The surface this binder covers is mostly helical: one short helix, the loop that follows it, and a longer helix with loops at both ends. It mixes greasy patches with a good number of acidic side chains. The target is phosphoribosyl 1,2-cyclic phosphodiesterase, and the binder is a 75-residue minibinder that meets it with its second and third helices. Both the structures and the binding outcomes here are computed, since each verdict rests on how a predicted complex scores at its interface, not on an experiment.

Target sequence: MRICPIASGSSGNCIYVGSDDTHLIVDCGISGKRATAGINSLDISMDDISGILVTHEHTDHIGGLGVLARRYGIPIFTTPMTADAILRSPGIGKIDPCLFNDVSPDVPFMIGDIEINPLRVSHDAIDPVAYRFKSGSSKGAVVTDLGFYNDYIVEGLKGLDVLMIESNHDINMLQVGPYPYPLKQRILSDKGHLSNESAGKLLCEVLHDDMKHIILGHLSHENNLPELAFESVRAEITVSDIPYNGGDFPISVAKRHEPSLCVGF
Starting binder sequence: MSEIERVLESVYERIQRRRRDAGDGDRRVRASLERFELLAEAFFVLYGKASARGDDAMMSRLLQALRNLRDKVSQ

Folding the sequences together gives this model.
């Protein structure tokens, strides 16, 4: 399988996930032109996309969805409550309701040769999920917005070859930064976003000897830096009571405005 | 000695004082202090990179973040 972040951050998210035979998009919060260009850069036609998985209804995850749905007629997979919120979203335009396919947390389903398991997440949205993927022996997950993790999330993210997780902010940069205090508190809340430290601690719960790659995504432009997210997560792995050091696993950081490293597994 | 270097030295001084006070008995304290040390070094390296490109706004942000980390080491 492959995972490629086409775009990641508060200005828009779009992640390619696919096998040799089945090609999916997770969220489309960027323009249809940027999404198409990103997919084409992987030598994949938009006509070969079997589905768009939507995590939640925030604009940075759905802003370009209407354009893709109208232009290419691609099936949309999300929870019923998220689908209703999308159809009510200002500026989404007309989407054929027949394109929507209901998913439920913890109820696996197939698109082509890819098994998809939606995981319930803690985030400030109507019914937010993340997606776990399996094709043959290959296992991956995409978790772009997560405010809090517990044993349910940890169990859902065990045994993966590749994990893309949120590493939104450095706590020190956020605390001393220019945001109004209520916004700082919202980001730090259980329905906000994972800090670099919290992302690293979650990784320490799910790392194993056969883990192939970690992708850090959804970085705050204001309250983070790619190298800071990278070093902070590595530091957590090194200092934790686990048999690993921060250098033991490949870690990449997803880019905001252009396609990132395409990770095969 | 530059201001970022003075702040980094203060971080190391506070870490060493807390290591002496804690002794060998608390693994969580030792892990926390090592985390502070590694993160402080990352801030210092990133400040140097911002300085090399003349990014005064980012230099100020990183210095303030390192001061915030320093203050936490005492707690």
């Amino acid at each position: 399988m492959r995972i490629c972040p086409i775009a990641s951050g508060s200005s828009g998210n779009c992640i390619y996930v696919g096998s040799d035979d089945t090609h999916l998009i997770v969220d489309c919060g960027i323009s249809g032109k940027r999404a198409t260009a990103g997919i084409n850069s992987l030598d994949i036609s938009m006509d070969d996309i079997s589905g768009i998985l939507v995590t939640h209804e925030h604009t940075d995850h759905i802003g370009g969805l209407g354009v893709l749905a109208r232009r290419y007629g691609i099936p949309i997979f999300t929870t019923p409550m998220t689908a209703d919120a999308i159809l009510r979203s200002p500026g989404i335009g007309k989407i054929d309701p027949c394109l929507f396919n209901d998913v439920s947390p913890d109820v696996p389903f197939m698109i082509g040769d890819i098994e998809i398991n939606p995981l319930r997440v803690s985030h400030d949205a109507i019914d937010p999920v993340a997606y776990r993927f399996k094709s043959g022996s290959s296992k991956g997950a995409v978790v772009t917005d997560l405010g809090f993790y517990n044993d349910y999330i940890v169990e859902g993210l065990k045994g993966l070859d590749v994990l893309m997780i949120e590493s939104n902010h450095d706590i020190n940069m956020l605390q001393v930064g220019p945001y109004p205090y209520p916004l700082k508190q919202r980001i730090l809340s259980d329905k906000g976003h994972l800090s670099n430290e919290s992302a690293g601690k979650l990784l320490c719960e799910v790392l194993h000897d056969d883990m192939k790659h970690i992708i850090l995504g959804h970085l705050s432009h204001e309250n983070n830096l790619p190298e800071l997210a990278f070093e902070s997560v590595r530091a957590e792995i090194t200092v934790s009571d686990i048999p690993y050091n921060g250098g033991d696993f490949p870690i990449s950081v997803a880019k905001r405005h252009e396609p990132s490293l395409c990770v095969g597994f | 000695m530059s201001e970022i270097e003075r702040v980094l030295e203060s971080v190391y001084e506070r870490i060493q004082r807390r290591r002496r006070d804690a002794g060998d008995g608390d693994r969580r304290v030792r892990a926390s202090l090592e985390r502070f040390e590694l993160l402080a070094e990352a801030f210092f390296v990133l400040y140097g990179k911002a300085s090399a490109r003349g990014d005064d706004a980012m230099m100020s942000r990183l210095l303030q973040a390192l001061r915030n980390l320093r203050d936490k080491v005492s707690q």

In the starting model, helix 2 of the binder lies along the target's longer helix. The binder's L46 and F43 pack on the target's L228, R35 forms a salt bridge with E236, and R27 forms one with D241 in the loop beyond. Helix 3 covers the short helix, where the binder's N68 and K72 hydrogen-bond to the target's N172 and Q175, and R61 reaches E222. Each design below changes the parent sequence, which is the best one so far. A design predicted to bind better becomes the new parent; otherwise the parent stays.

### Design 1: L39K/K49R

The effect of L39K/K49R on predicted binding, judged against the parent sequence, is a large reduction. Both residues sit on the binder's helix 2. In the parent, L39 only grazes the target around D170, N172, L228 and S232, while K49 forms a salt bridge with the target's E227. The model can't place the double mutant reliably, so there are no new contacts to read. Putting a charged lysine where a leucine lay near L228 may be part of the problem, but the two mutations are not separated. The parent is unchanged.

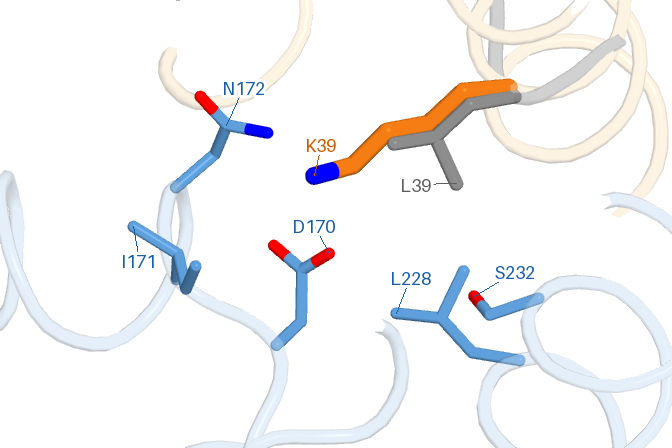
Close-up of L39K laid onto the parent's pose, with the old side chain in gray, the new one in orange, and target residues D170, I171, N172, L228 and S232 in blue. These views use one predicted model apiece and draw its polar contacts as dashes; the discussion ignores those that don't recur across predictions.

### Design 2: R61E

R61E presumably makes the binder far inferior to the parent sequence at binding the target. R61, on helix 3, forms a salt bridge with the target's E222, and its side chain hydrogen-bonds to the backbone of M173 and E222. With glutamate there, the predicted complex has no dependable arrangement. The likely reason is charge: a negative side chain now faces the negative E222. R61 stays.

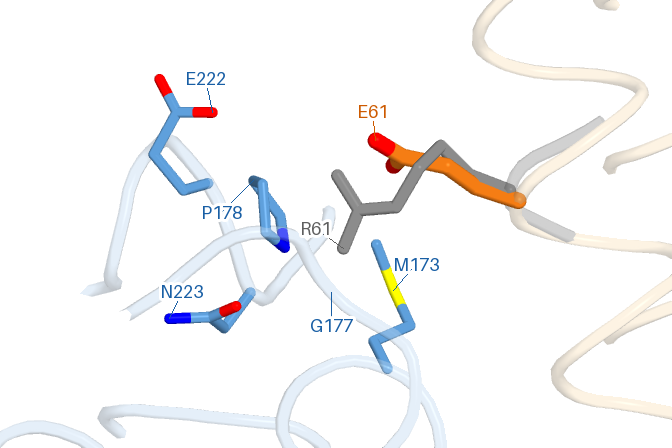
Close-up of R61E with target residues M173, G177, P178, E222 and N223.

### Design 3: L46R

The predicted interaction between the target and the L46R variant suffers badly. L46 is on helix 2, where it packs on the target's E227 and L228. Once it becomes arginine, the model no longer settles on a trustworthy pose. A long charged side chain is probably a poor substitute for leucine against the greasy L228, even with an acidic residue nearby. The parent keeps L46.

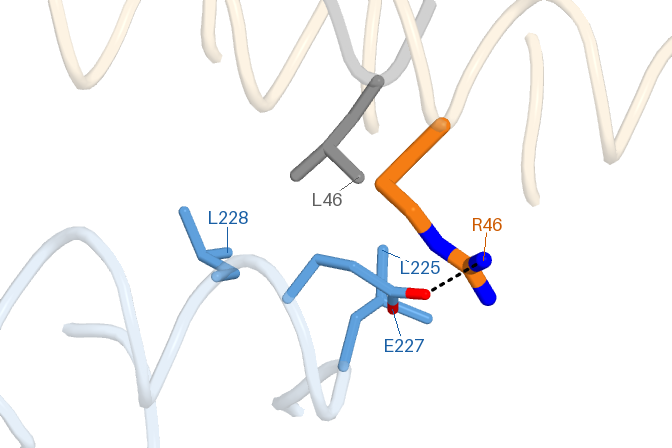
Close-up of L46R with target residues L225, E227 and L228.

### Design 4: V45S

The V45S variant is thought to leave this binder better able to bind the target. V45 is on helix 2 and has no steady contact with the target, and neither does the serine that replaces it. The contacts therefore don't explain the gain. S45 is carried forward into the new parent sequence.

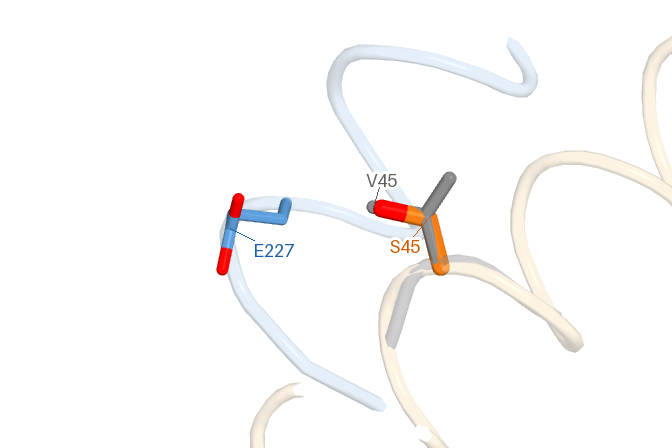
Close-up of V45S with target residue E227.

### Design 5: A31R

The effect of A31R on predicted binding, judged against the parent sequence, is a reduction. A31, on helix 2, makes only slight contact with the target's V239. The arginine does more on paper: it packs on V239 and D241 and forms a salt bridge with D241. But the binder's R27 already pairs with D241, so a second arginine may add little there. A31 stays.

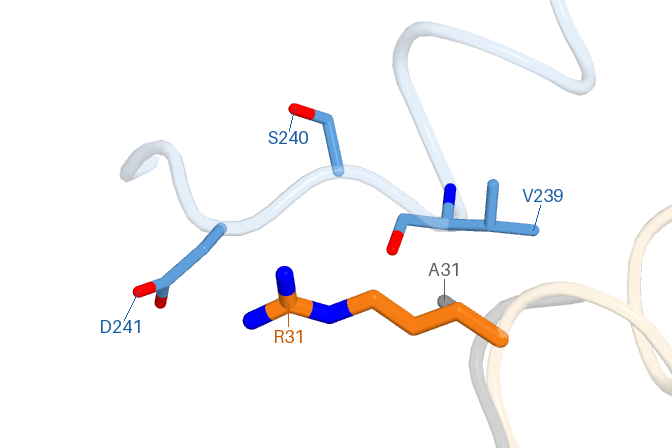
Close-up of A31R with target residues V239, S240 and D241.

### Design 6: L69A

L69A presumably makes the binder inferior to the parent sequence at binding the target. L69, on helix 3, just touches the target's N172. With alanine, the binder's backbone at this position hydrogen-bonds to N172, while F43 on helix 2 loses its packing on the target's D170. Alanine offers less greasy surface than leucine, which may matter, though so slight a contact hardly settles it. L69 stays.

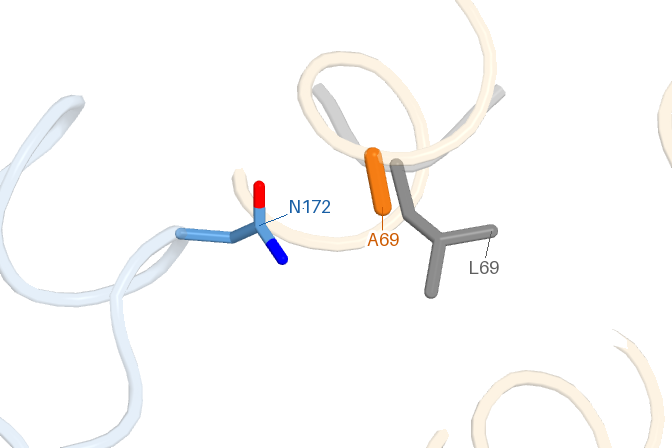
Close-up of L69A with target residue N172.

### Design 7: L39I/N68E

The predicted interaction between the target and the L39I/N68E variant suffers heavily. On helix 2, I39 packs on the target's S232, where L39 made only loose contact. On helix 3, N68 hydrogen-bonds to the target's N172 and Q175 and packs on V176; E68 keeps packing on N172 and V176 but loses both hydrogen bonds. The salt bridge between the binder's K49 and the target's E227 also disappears. A charged glutamate with no partner is a plausible cost, but the pair is tested only together. Neither mutation is kept.

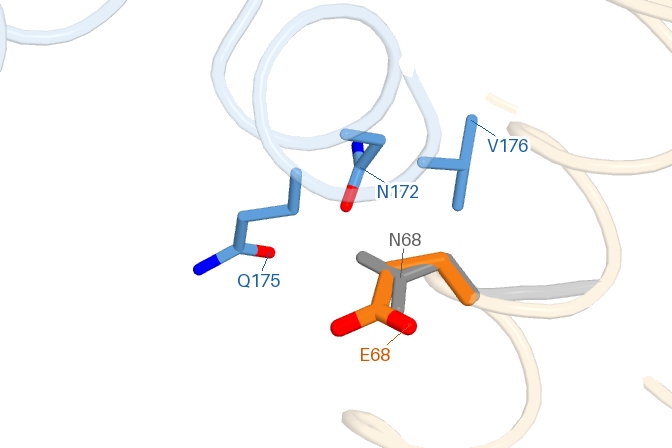
Close-up of N68E with target residues N172, Q175 and V176.

### Design 8: L46Y/L69Q

The L46Y/L69Q variant is thought to leave this binder much less able to bind the target. In the parent, L46 on helix 2 packs on the target's L225, E227 and L228, and L69 on helix 3 lightly touches N172. The model gives no reliable placement for the double mutant. Both changes swap a leucine for something more polar, which may not suit these spots, but this design can't say which one does the harm. Both leucines remain.

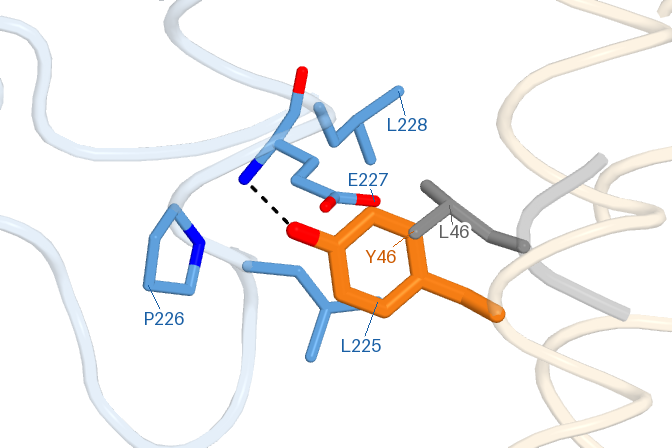
Close-up of L46Y with target residues L225, P226, E227 and L228.

### Design 9: L69Q

The effect of L69Q on predicted binding, judged against the parent sequence, is a large reduction. On helix 3, glutamine makes the same faint contact with the target's N172 as leucine did. Elsewhere, the binder's K49 loses its salt bridge with the target's E227. Trading a greasy side chain for a polar one may be costly here, but the listed contacts don't account for so large a drop. The parent keeps L69.

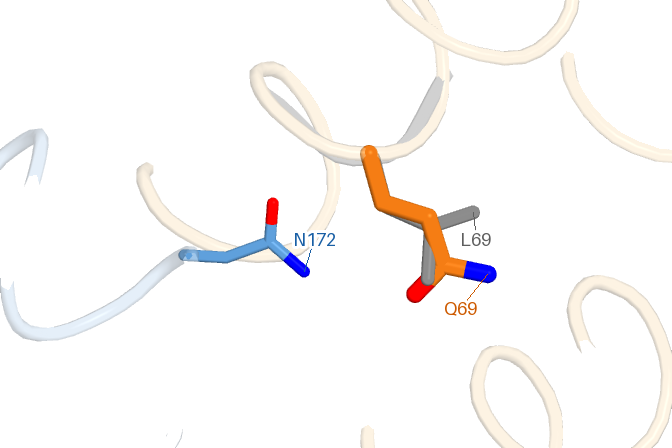
Close-up of L69Q with target residue N172.

### Design 10: R61Y/A65W

R61Y/A65W presumably makes the binder far inferior to the parent sequence at binding the target. Both positions are on helix 3. R61 holds the target's E222 through a salt bridge and a hydrogen bond to its backbone, whereas Y61 only brushes V176 and G177. W65 keeps A65's packing on N172 and M173, and adds packing and a hydrogen bond to D170. Losing the polar hold on E222 may outweigh those gains, though the mutations are not tested apart. Both are dropped.

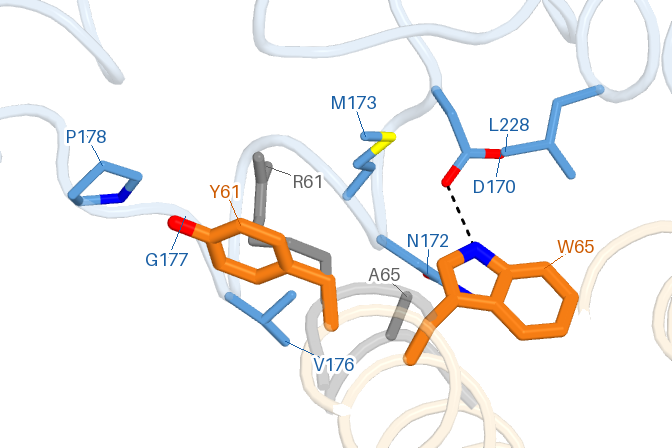
Close-up of R61Y and A65W with target residues D170, N172, M173, V176, G177, P178 and L228.

### Design 11: A31F

The predicted interaction between the target and the A31F variant suffers greatly. At this helix 2 position, the small alanine barely meets the target's V239, while phenylalanine packs on both V239 and D241. More contact does not mean better predicted binding here. One possible reason is that a large greasy ring is a poor neighbor for the charged D241. A31 stays.

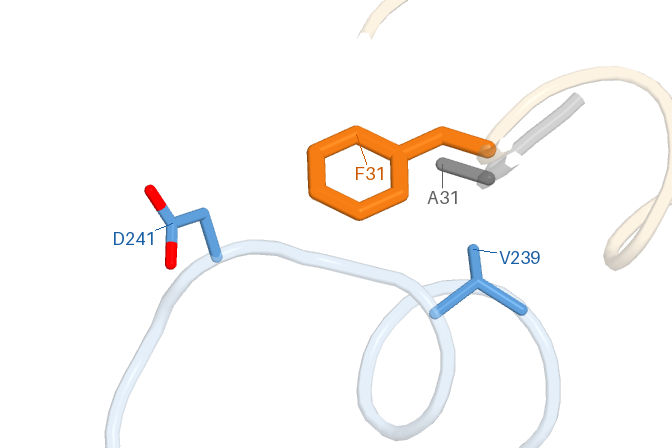
Close-up of A31F with target residues V239 and D241.

### Design 12: F43Y/N68L

The F43Y/N68L variant is thought to leave this binder better able to bind the target. On helix 2, Y43 keeps F43's packing on the target's D170 and L228 and adds hydrogen bonds to D170 and N172. On helix 3, L68 gives up N68's hydrogen bonds to N172 and Q175 but packs on N172, Q175 and V176. Tyrosine's ring and hydroxyl plausibly suit a spot that is part greasy, part polar, but the gain belongs to the pair. Y43 and L68 join S45 in the new parent sequence.

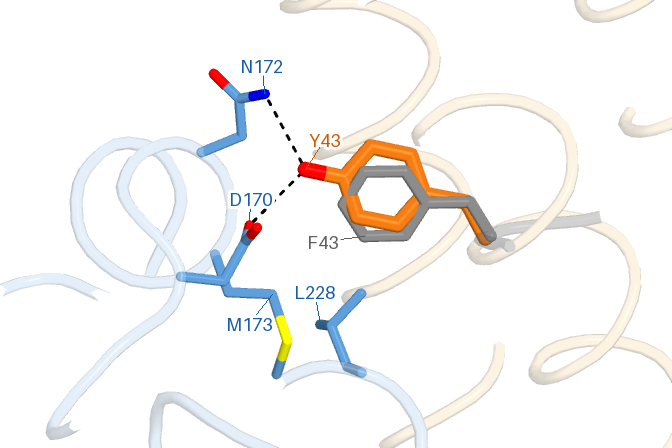
Close-up of F43Y with target residues D170, N172, M173 and L228.

### Design 13: R61Q/L69A

The effect of R61Q/L69A on predicted binding, judged against the parent sequence, is roughly neutral. On helix 3, R61 now hydrogen-bonds to the target's N223 and to the backbone of M173 and E222. Q61 keeps all of these and also packs on M173. A69 touches N172 as lightly as L69 does. Glutamine's retained hydrogen bonds may explain why little changes. With no gain, the parent stays as it is.

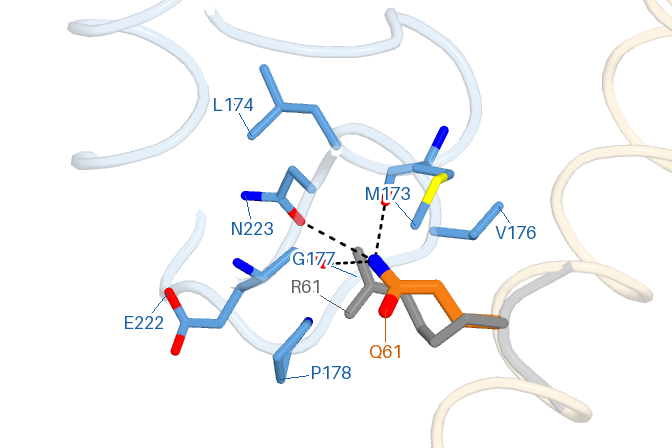
Close-up of R61Q with target residues M173, L174, V176, G177, P178, E222 and N223.

### Design 14: A31R/R61Q

A31R/R61Q presumably makes the binder about on par with the parent sequence at binding the target. On helix 2, R31 again packs on the target's V239 and D241 and forms a salt bridge with D241, but the binder's R27 loses its own packing on D241. On helix 3, Q61 keeps R61's hydrogen bonds. The two arginines may simply be sharing one acidic partner. Neither mutation is carried forward.

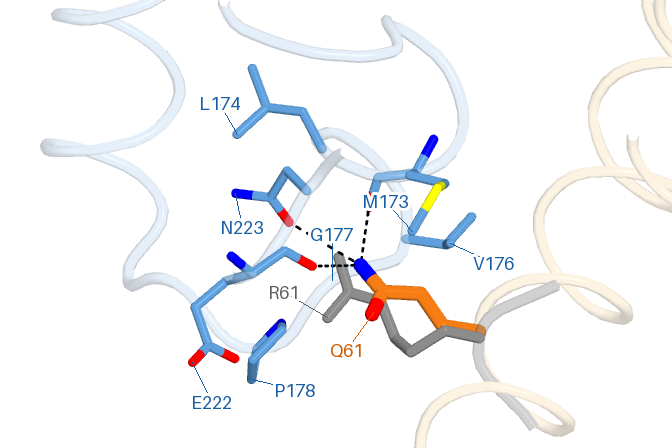
Close-up of R61Q, here alongside A31R, with target residues M173, L174, V176, G177, P178, E222 and N223.

### Design 15: M58L/A65I

The predicted interaction between the target and the M58L/A65I variant suffers. Both positions are on helix 3. L58 keeps M58's packing on the target's L225 but loses M173, while I65 keeps A65's contacts with N172 and M173 and adds V176. The binder's L62 also loses its packing on L225. Bulk added at one position may not make up for contact lost at others, but the pair can't be split. M58 and A65 stay.

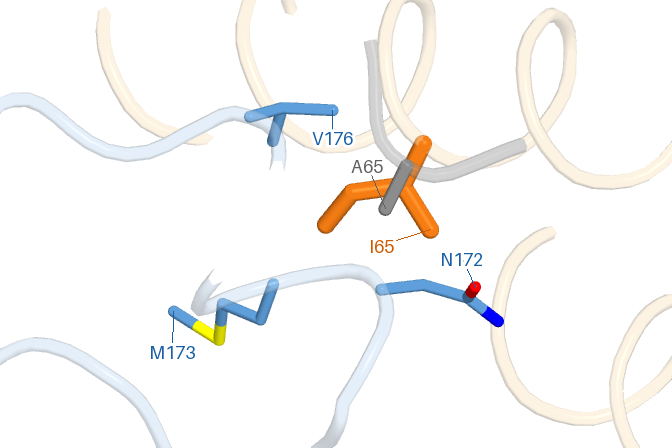
Close-up of A65I with target residues N172, M173 and V176.

### The best design

The best design is the parent sequence left standing: the starting binder with F43Y, V45S and N68L. It is predicted to bind far better than the start, with a confidently modelled interface.

Final binder sequence: MSEIERVLESVYERIQRRRRDAGDGDRRVRASLERFELLAEAYFSLYGKASARGDDAMMSRLLQALRLLRDKVSQ

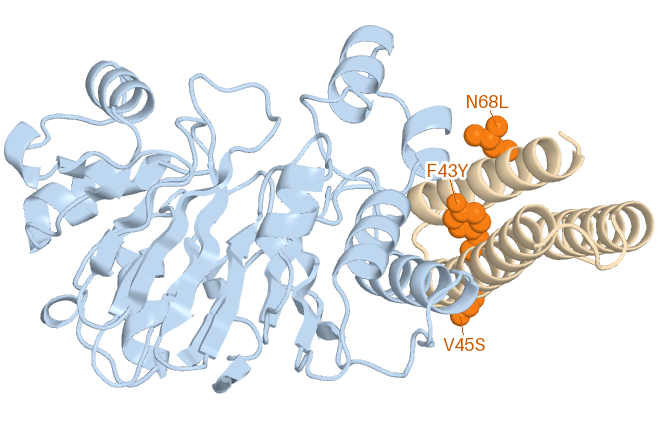
The whole final complex, with the target in pale blue, the binder in pale orange, and the side chains that differ from the start as orange spheres.

### What this target wants from a binder

The predictions favor a greasy center with polar contacts around it. At position 46, leucine suits the target's L225 and L228, and arginine is strongly disfavored; tyrosine fails too, but only alongside L69Q. At 43, an aromatic side chain packs on L228, and tyrosine adds hydrogen bonds to D170 and N172. At 68, leucine packs well against the short helix, while glutamate appears in a much weaker design. Each of these changes at 43 and 68 was tried only with a partner, so its own share is unknown.

Position 61 needs a side chain that can hydrogen-bond around E222 and N223. Arginine does this, and glutamine seems to manage in paired designs, but glutamate should be avoided. At 31, small is the safer choice: phenylalanine is much worse, and arginine brings no predicted gain despite its salt bridge. At 69, leucine is preferred to glutamine by a wide margin, and to alanine when that is tested alone.

The binder's R27 and R35, which pair with the target's D241 and E236, look worth keeping, though neither was varied. The wider lesson is that extra contacts alone are a weak guide: several designs gain them and are still predicted to bind worse, while V45S helps without touching the target at all.